Side-chain preferences of a nanobody designed against YoeB

The target is the putative mRNA interferase YoeB, which belongs to a family of bacterial toxins that cleave RNA.

Target sequence: MIYRIEFSKDAQKVIKKWKKSNLPLFKKLEKLIPELSEHPRTGKGHPEPLKGGNDITYSRHITAQDRIIYDILDEEILVSIIELEGHYNDK

Starting nanobody sequence: QVQLVETGGGLVQPGGSLRLSCTASGFDFEFSAMHWVRQAPGKGLEWLSGIQPLGGLKFYADSVKGRFTISRDNAKNTLYLQMNSLQPDDTAVYFCAKGGFGRSLGYFDYWGQGTQVTVSS

Modelled complex:
């Protein structure tokens, strides 16, 4: 099953910033998009459900210090990327 | 306001190639799924290809798989369709379309005006 991909406004803002200031991180994120679409619950970055997320909200590592937070909406066949978290210089 | 403008159509002989372009404005192109659709004379719409945002997947209808290649240049807000090994049955108006929210792969929010491709001896 192939999921469609959408991005929250907050996620878009962070991605645009990474593209300008941290291209390697942006490229790593790009490599994860096919996996989110093809197998949102498995694969690279140790995907795991977040506590309290009702088995809808997942996270994966992009790097050891950066994570992608996303909802898997099976009825809509949609992965909604909600937030990009990191221990990085972006405040 | 969303705008999609297709270019690159024209007359080509069987076996030939064309590259279509679609320039987009009025939305964040790099975060949108984009598609190519065609309509042959007297026929309905036929979905051809789609590409997910960023580094996402590319999809093709069986009728064009191996002959057509979808790509995007997010810096230029431009979607492309490279069409090789064209045959008379590929004669159609070609549209680019912006993907929308929903369960149907055929549901699109916005369409361009189309560009004519004619394959004839």
């Amino acid at each position: 099953m192939i999921y469609r991909i959408e991005f929250s406004k907050d996620a878009q803002k962070v991605i645009k910033k990474w593209k300008k200031s941290n291209l390697p991180l942006f490229k790593k994120l790009e490599k994860l998009i096919p996996e989110l679409s093809e197998h949102p619950r498995t694969g690279k970055g140790h995907p795991e459900p977040l506590k309290g997320g009702n088995d809808i909200t997942y996270s994966r590592h992009i790097t050891a210090q950066d994570r992608i937070i996303y909802d898997i909406l099976d009825e809509e066949i949609l992965v909604s990327i909600i937030e990009l978290e990191g221990h990085y210089n972006d405040k | 306001q969303v705008q999609l403008v297709e270019t690159g159509g024209g007359l080509v002989q069987p076996g030939g190639s064309l590259r279509l372009s679609c320039t987009a404005s009025g939305f964040d192109f790099e975060f949108s799924a984009m598609h190519w659709v065609r309509q042959a004379p007297g026929k309905g719409l036929e979905w051809l290809s789609g590409i997910q945002p960023l580094g996402g997947l590319k999809f093709y209808a069986d009728s064009v798989k191996g002959r057509f290649t979808i790509s995007r240049d997010n810096a230029k807000n431009t979607l492309y369709l490279q069409m090789n090994s064209l045959q008379p049955d590929d004669t159609a108006v070609y549209f680019c379309a912006k993907g929308g929210f929903g369960r149907s792969l055929g549901y699109f929010d916005y369409w361009g005006q189309g560009t004519q491709v004619t394959v004839s001896s």

The site comprises the target's N-terminal strand, Arg4 to Phe7, and the helices and loops around it. At the start, binder Phe31 in CDR1 and Pro53 and Leu54 in CDR2 gather around target Phe7, while binder Asp28 and Glu30 form salt bridges with target Lys16 and Lys19, respectively. CDR3 reaches target Glu6 and Glu76. Numbering is sequential along each chain and follows no antibody scheme.

All structures and all effects on binding come from computation, not experiment. Each mutant is compared with its parent, the best design up to that point, and its mutations are carried forward only where stated.

1. Phe101Leu/Gly102Ala, in CDR3, is predicted to be harmless but no improvement. Phe101 rests against target Glu6 in the parent, whereas Leu101 and Ala102 both form backbone hydrogen bonds with target Arg4. These bonds may compensate for the lost aromatic contact.

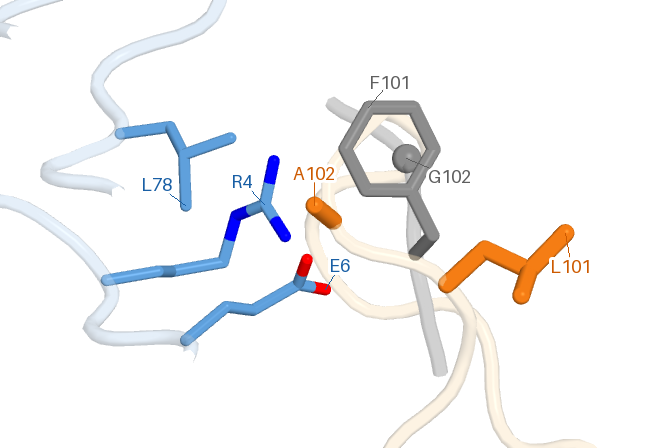
Phe101Leu/Gly102Ala near target Arg4, Glu6 and Leu78, with the parent laid onto the mutant's pose, old side chains in gray, new ones in orange and target residues in blue. Here and below, any dashes link polar atoms that lie close in one sampled model; some don't hold up in repeat predictions, and the text doesn't count them.

2. Phe31Asp/Phe59Lys is computed to be strongly unfavorable. In the parent, Phe31 lies among target Phe7, Gln12, Ile15 and Lys16, and Phe59 meets target Ile2. The mutant cannot be placed reliably, plausibly because charged groups are costly to bury where aromatic rings covered nonpolar surface.

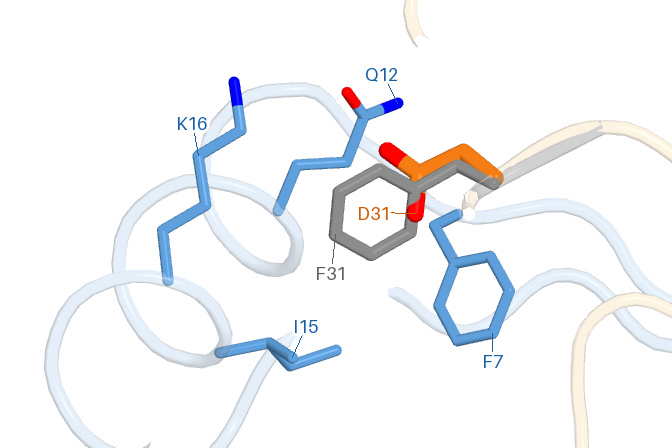
Phe31Asp laid onto the parent's pose, beside target Phe7, Gln12, Ile15 and Lys16.

3. Gly55Pro/Leu105Arg is expected to enhance affinity and becomes the parent. Gly55 in CDR2 only grazes the target, but Pro55 sits against target Ile33 and Pro34 and may also stiffen the loop. Neither residue at binder position 105 makes a persistent contact. As the pose shifts, binder Gln52 gains a hydrogen bond to the backbone of target Ile5, binder Phe101 reaches target Phe7 and Ser8, and binder Leu57 leaves target Glu38. The proline offers the more visible explanation, although its effect is not isolated.

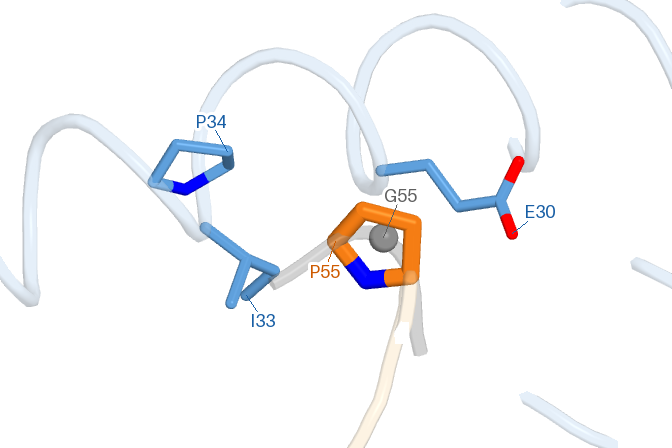
Gly55Pro with target Glu30, Ile33 and Pro34.

4. The CDR3 pair Arg103Ile/Ser104Lys is predicted to be very harmful. Both original residues merely brush target Glu76, and the mutant has no dependable pose. Such marginal contacts do not explain so large a loss.

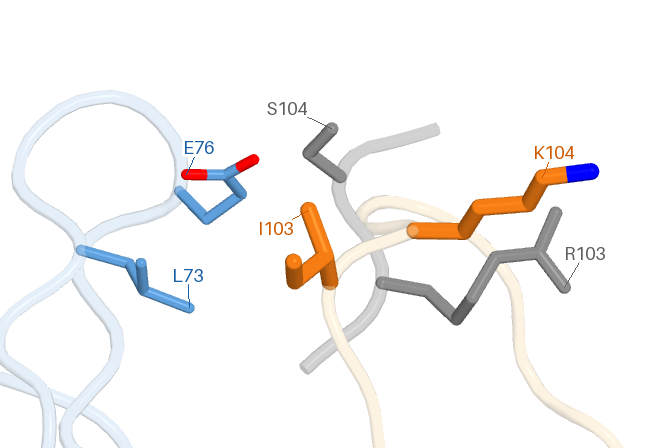
Arg103Ile/Ser104Lys with target Leu73 and Glu76.

5. A large reduction in affinity is expected from Phe31Gln/Phe101Val. In the parent, Phe31 covers the patch around target Phe7 and Ile15, while Phe101 spans target Glu6 to Ser8 and Ser80 to Ile82. No trustworthy pose emerges for the mutant. A polar glutamine and a short valine probably cannot replace these broad rings, though either mutation could dominate.

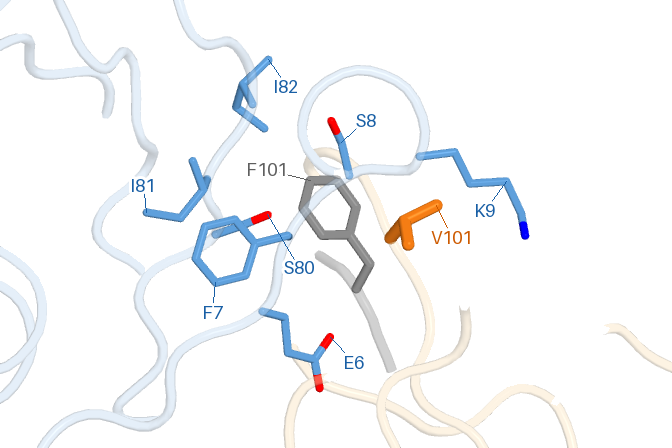
Phe101Val with target Glu6 to Lys9 and Ser80 to Ile82.

6. Leu54Ile/Gly99Tyr is computed to be unfavorable. Ile54 retains target Phe7 and Ile15 but exchanges target Phe26 for Glu30, and Tyr99 in CDR3 leans on target Arg4, which glycine hardly reaches. Binder Gln52 and Pro53 both lose their hold on target Ile5, suggesting that the new shapes disturb the fit of CDR2 along the strand.

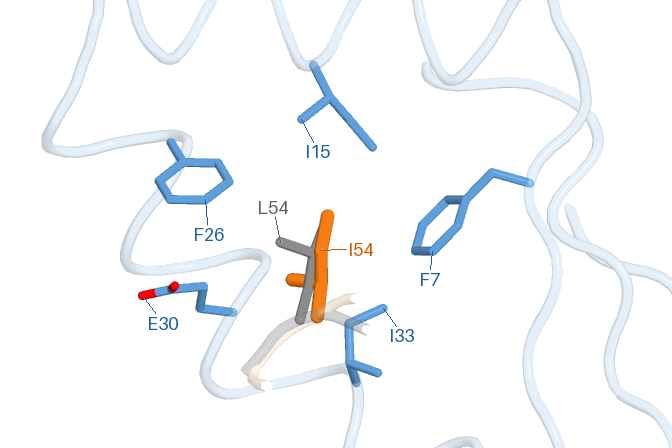
Leu54Ile with target Phe7, Ile15, Phe26 and Glu30.

7. For Ala33Ile/Arg103Ser, the predicted effect is severely harmful. The parent's Ala33, in CDR1, sits at the edge of target Arg4 to Glu6, and its Arg103 has little contact with target Glu76. With no reliable mutant pose, the cause is unclear, though the removal of Arg103 is shared with mutant 4.

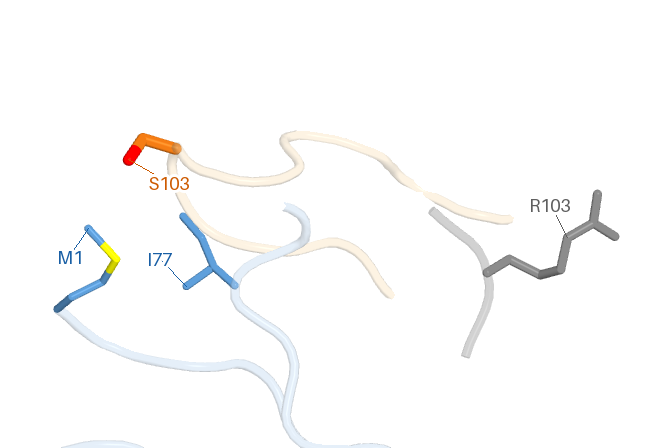
Arg103Ser laid onto the parent's pose, with target Met1 and Ile77.

8. Leu54Met/Phe101Ile is expected to reduce affinity sharply. Leu54 normally fits among target Phe7, Ile15 and Phe26, and Phe101 lies across the target segments around Phe7 and Ile81. Both replacements are hydrophobic, yet the mutant cannot be positioned with confidence, so shape appears to matter at one or both sites.

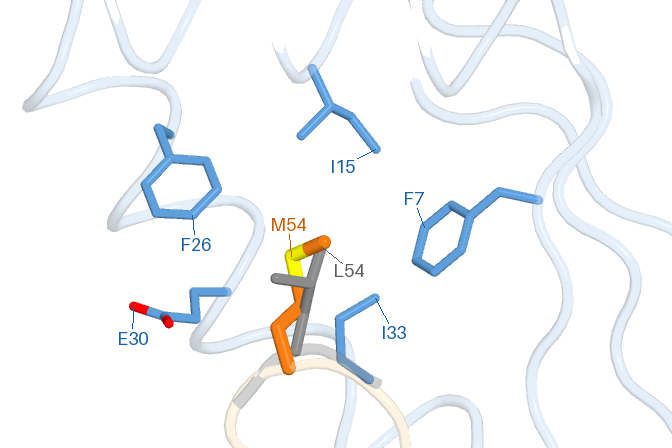
Leu54Met with target Phe7, Ile15, Phe26 and Ile33.

9. Ser32Glu/Pro55Asn is predicted to be harmful. Glu32 in CDR1 forms a hydrogen bond to target Gln12 that serine lacks, while Asn55 keeps target Ile33 but loses Pro34. The backbone hydrogen bonds from binder Gly102 to target Ser80 and from binder Tyr107 to target Arg4 also disappear. The new polar contact apparently does not repay these losses.

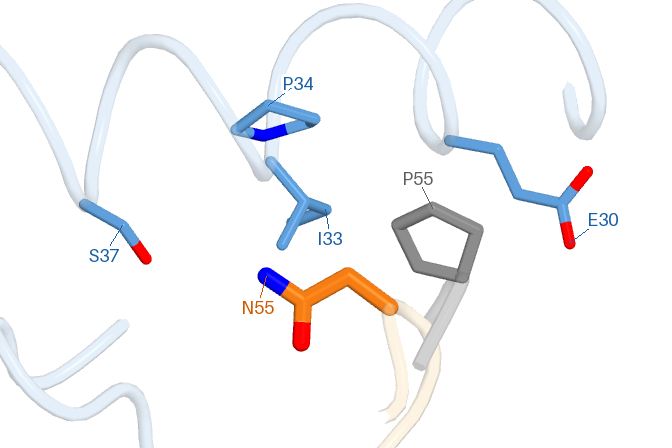
Pro55Asn with target Glu30, Ile33, Pro34 and Ser37.

10. The combination Ala33Ile/Tyr107Val is computed to be highly unfavorable. In the parent, Ala33 scarcely meets the target strand, while Tyr107 in CDR3 makes a backbone hydrogen bond with target Arg4 and lies against Glu76. The mutant yields no credible pose. Crowding at binder position 33 and loss of the tyrosine ring are both possible causes.

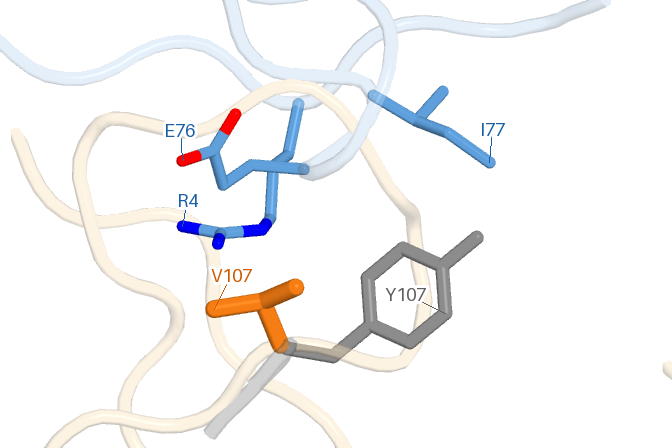
Tyr107Val laid onto the parent's pose, with target Arg4, Glu76 and Ile77.

11. Affinity is expected to fall with Gln52Ser/Leu54Val. Gln52 forms hydrogen bonds with the target backbone at Tyr3 and Ile5 and with target Ser37, whereas Ser52, presumably too short, makes none of them. Val54 keeps target Ile15 and Phe26 but trades Phe7 for Glu30. The pose shifts, and new contacts such as a hydrogen bond from binder His35 to target Glu6 seem insufficient to compensate.

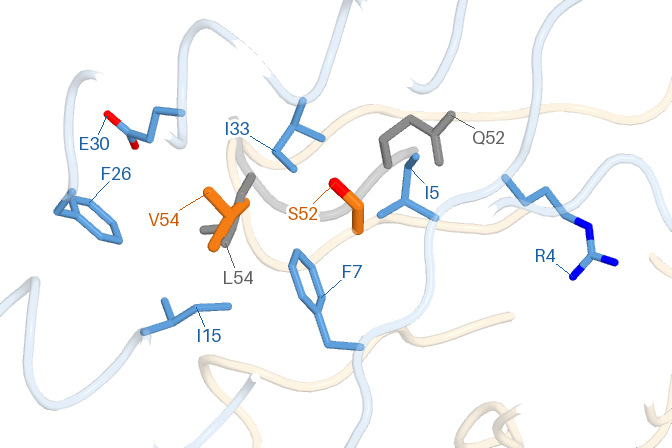
Gln52Ser/Leu54Val with target Arg4, Ile5, Phe7, Ile15 and Phe26.

12. Pro53Ile/Tyr107Trp is predicted to be very harmful. Pro53 contacts target Ile5 and Phe7, whereas Ile53 leaves Ile5 and extends to Gln12 and Ile15. In the shifted pose, binder Phe31 loses target Phe7 and Gln12, as though the isoleucine competes for its space. Trp107 rests on target Arg4 without the backbone hydrogen bond seen with tyrosine.

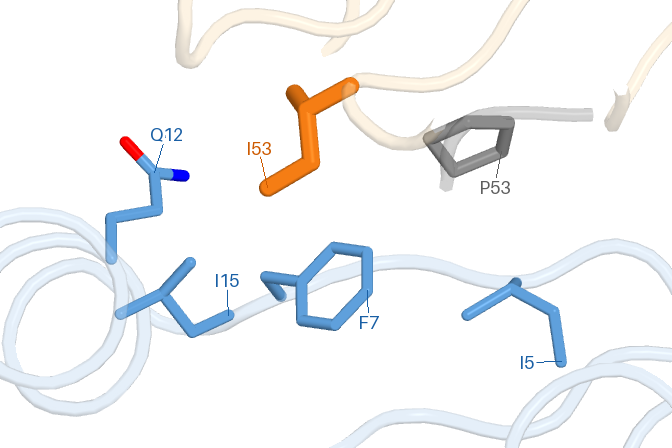
Pro53Ile with target Ile5, Phe7, Gln12 and Ile15.

13. The CDR2 pair Gln52Asn/Leu57Thr is computed to be favorable and is carried forward. Asn52 preserves the hydrogen bonds to target Tyr3, Ile5 and Ser37 and adds packing against Ile5. Thr57 largely gives up the leucine's contact with target Pro34, and binder His35 now meets target Arg4. Unlike serine, asparagine shortens the side chain while keeping the amide, which may allow a closer fit, although the threonine could also contribute.

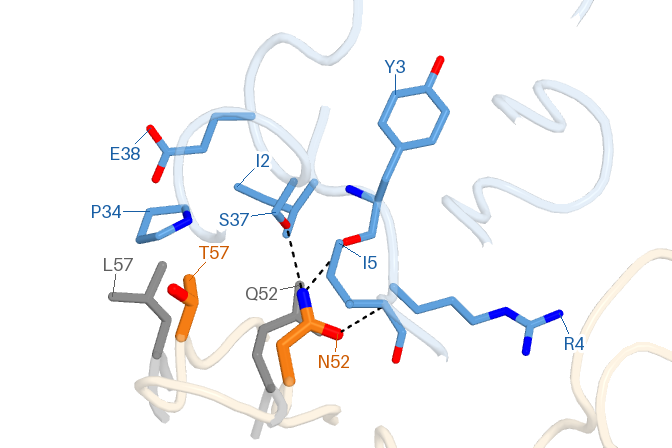
Gln52Asn/Leu57Thr with target Ile2 to Ile5, Pro34 and Ser37.

14. Ala33Ile/Gly100Ala is expected to reduce affinity. Binder Ile33 presses on target Arg4, which alanine only skims, while Ala100 lacks even the glycine's faint contacts. The pose shifts, separating binder His35, Pro55 and Phe101 from target Arg4, Pro34 and Ser80, respectively. The added bulk seems to cost more than it supplies.

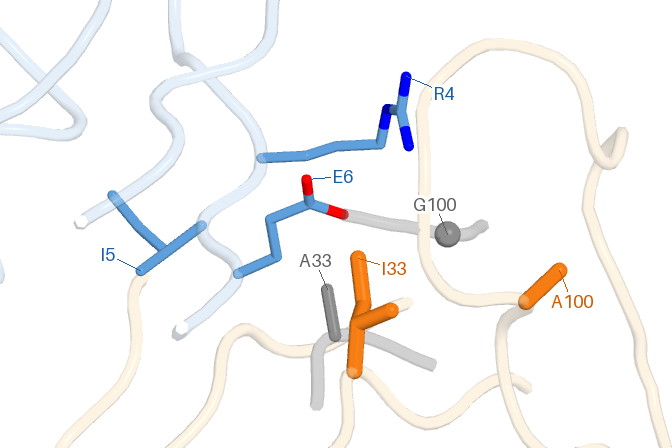
Ala33Ile/Gly100Ala with target Arg4, Ile5 and Glu6.

15. Gly99Gln/Gly100Ala is computed to be roughly neutral, and the parent stands. Both glycines are peripheral, as is Ala100, but Gln99 lies against target Arg4. Other changes appear to cancel: binder Gly102 gains a backbone hydrogen bond to target Glu6, for example, while binder Phe101 loses target Phe7 and Ser80.

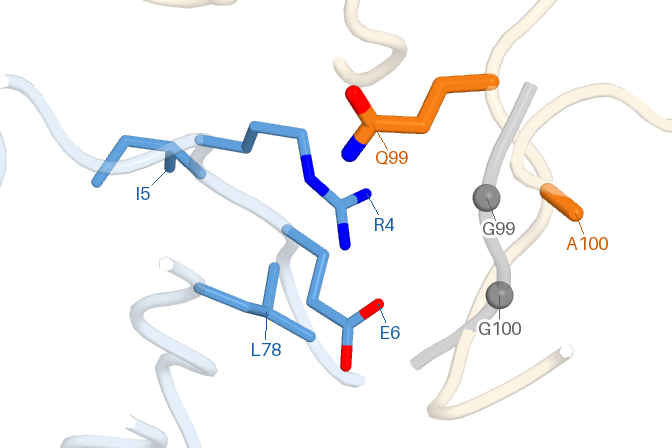
Gly99Gln/Gly100Ala with target Arg4, Ile5, Glu6 and Leu78.

16. A strongly harmful effect is predicted for Pro55Gly/Phe101Pro. Gly55 loses target Pro34, and Pro101 reduces the phenylalanine's broad footprint to a glancing contact with target Glu6. The pose moves, and the salt bridge from binder Arg103 to target Glu76 is lost. Removing packing from both loops probably accounts for the result, and proline may also distort CDR3.

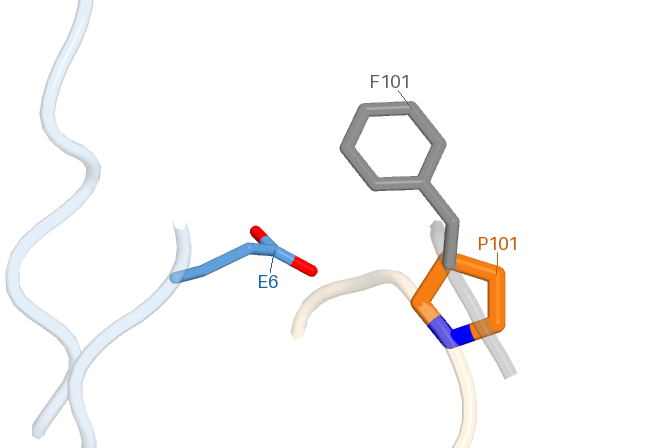
Phe101Pro near target Glu6, with the parent laid onto the mutant's pose.

17. Leu54Pro/Gly102Leu is computed to be unfavorable. Pro54 withdraws from target Phe7, Ile15 and Phe26. Leu102 finds no lasting partner and loses the glycine's backbone hydrogen bond to target Ser80, although binder Phe101 forms one instead. The vacated hydrophobic patch is a likely, but not isolated, cause.

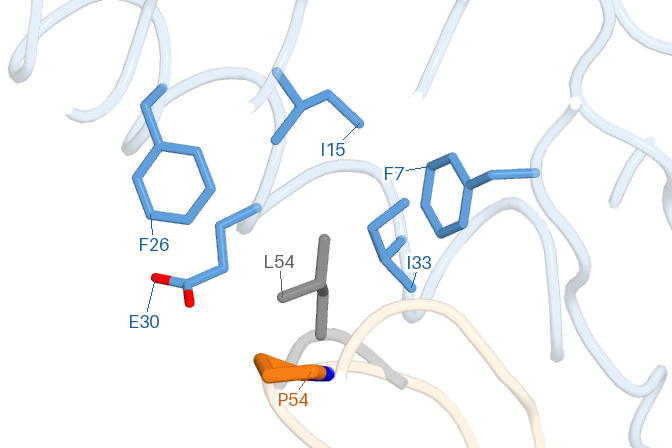
Leu54Pro with target Phe7, Ile15, Phe26, Glu30 and Ile33.

18. Ala33Ile/Gly99Glu is predicted to be helpful and becomes the parent. Where the small original residues hardly reach the strand, binder Ile33 contacts target Arg4 and Ile5, and Glu99 forms a salt bridge with that arginine. The pose shifts, bringing binder Thr57 onto target Ile2 and giving binder Gly102 a backbone hydrogen bond to target Glu6. Mutant 14 shares the isoleucine, these gains and the same losses at binder His35, Pro55 and Phe101, yet fares worse. The charge pair is therefore a plausible difference, especially as uncharged Tyr99 and Gln99 reach target Arg4 in mutants that bring no improvement.

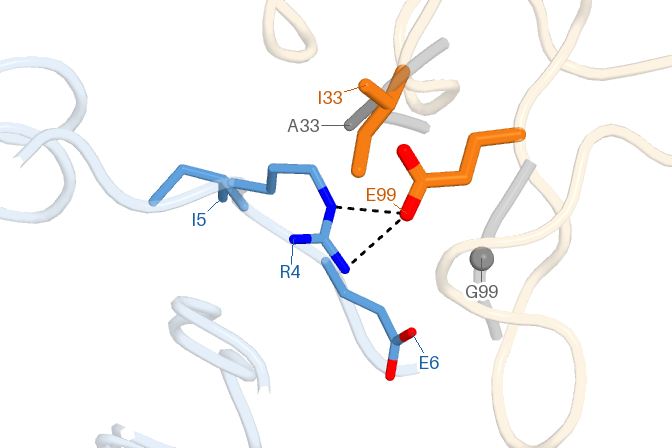
Ala33Ile/Gly99Glu with target Arg4, Ile5 and Glu6.

19. Thr57Ala/Gly102Met is expected to reduce affinity. Ala57 retains little of the threonine's contact with target Ile2, while Met102 keeps the backbone hydrogen bond to target Glu6. Binder Ile33 loses target Arg4, and binder Arg105 loses its salt bridge with target Glu6 and its contact with Leu78. Weaker CDR2 packing and a rearranged CDR3 may both contribute.

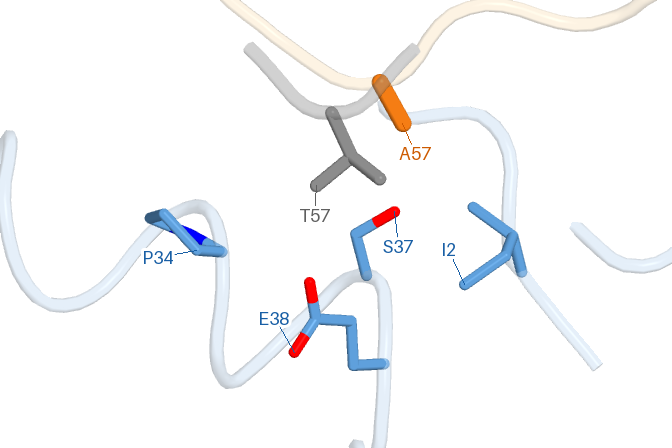
Thr57Ala with target Ile2, Pro34, Ser37 and Glu38.

The best design overall is mutant 18, which carries Ala33Ile/Gln52Asn/Gly55Pro/Leu57Thr/Gly99Glu/Leu105Arg. It is predicted to bind far better than the starting nanobody, and its interface is modelled with confidence.

Final sequence: QVQLVETGGGLVQPGGSLRLSCTASGFDFEFSIMHWVRQAPGKGLEWLSGINPLPGTKFYADSVKGRFTISRDNAKNTLYLQMNSLQPDDTAVYFCAKEGFGRSRGYFDYWGQGTQVTVSS

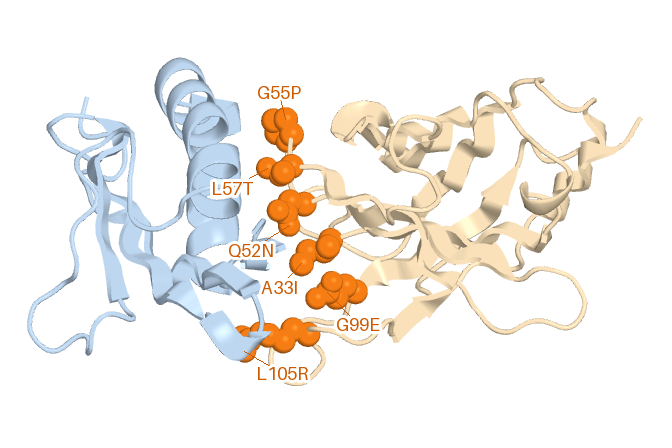
The final complex, with the target in pale blue, the binder in pale orange and side chains that differ from the start as orange spheres.

The predictions favor a binder that covers the hydrophobic surface around target Phe7 with closely fitting side chains: an aromatic ring at binder position 31, proline at 53, leucine at 54 and phenylalanine at 101. Along the target strand, they favor an amide at binder position 52 that can bond to the backbone of Tyr3 and Ile5. Binder Pro55 and Thr57 add contacts with target Glu30 and Ile2, respectively.

Complementary charges surround this core. Binder Asp28 and Glu30 pair with target Lys16 and Lys19, binder Glu99 with target Arg4, and binder Arg105, in the final pose, with target Glu6 and Glu76. Isoleucine at binder position 33 is favored only alongside Glu99.

Because the mutations come in pairs, individual preferences remain inferences. With that caveat, the predictions argue against polar residues at binder position 31, serine at 52, replacement of Pro53, Leu54 or Arg103, and long side chains at 102. They also disfavor valine, isoleucine or proline at 101, where leucine, tested with Gly102Ala in the starting design, is the only substitute tolerated.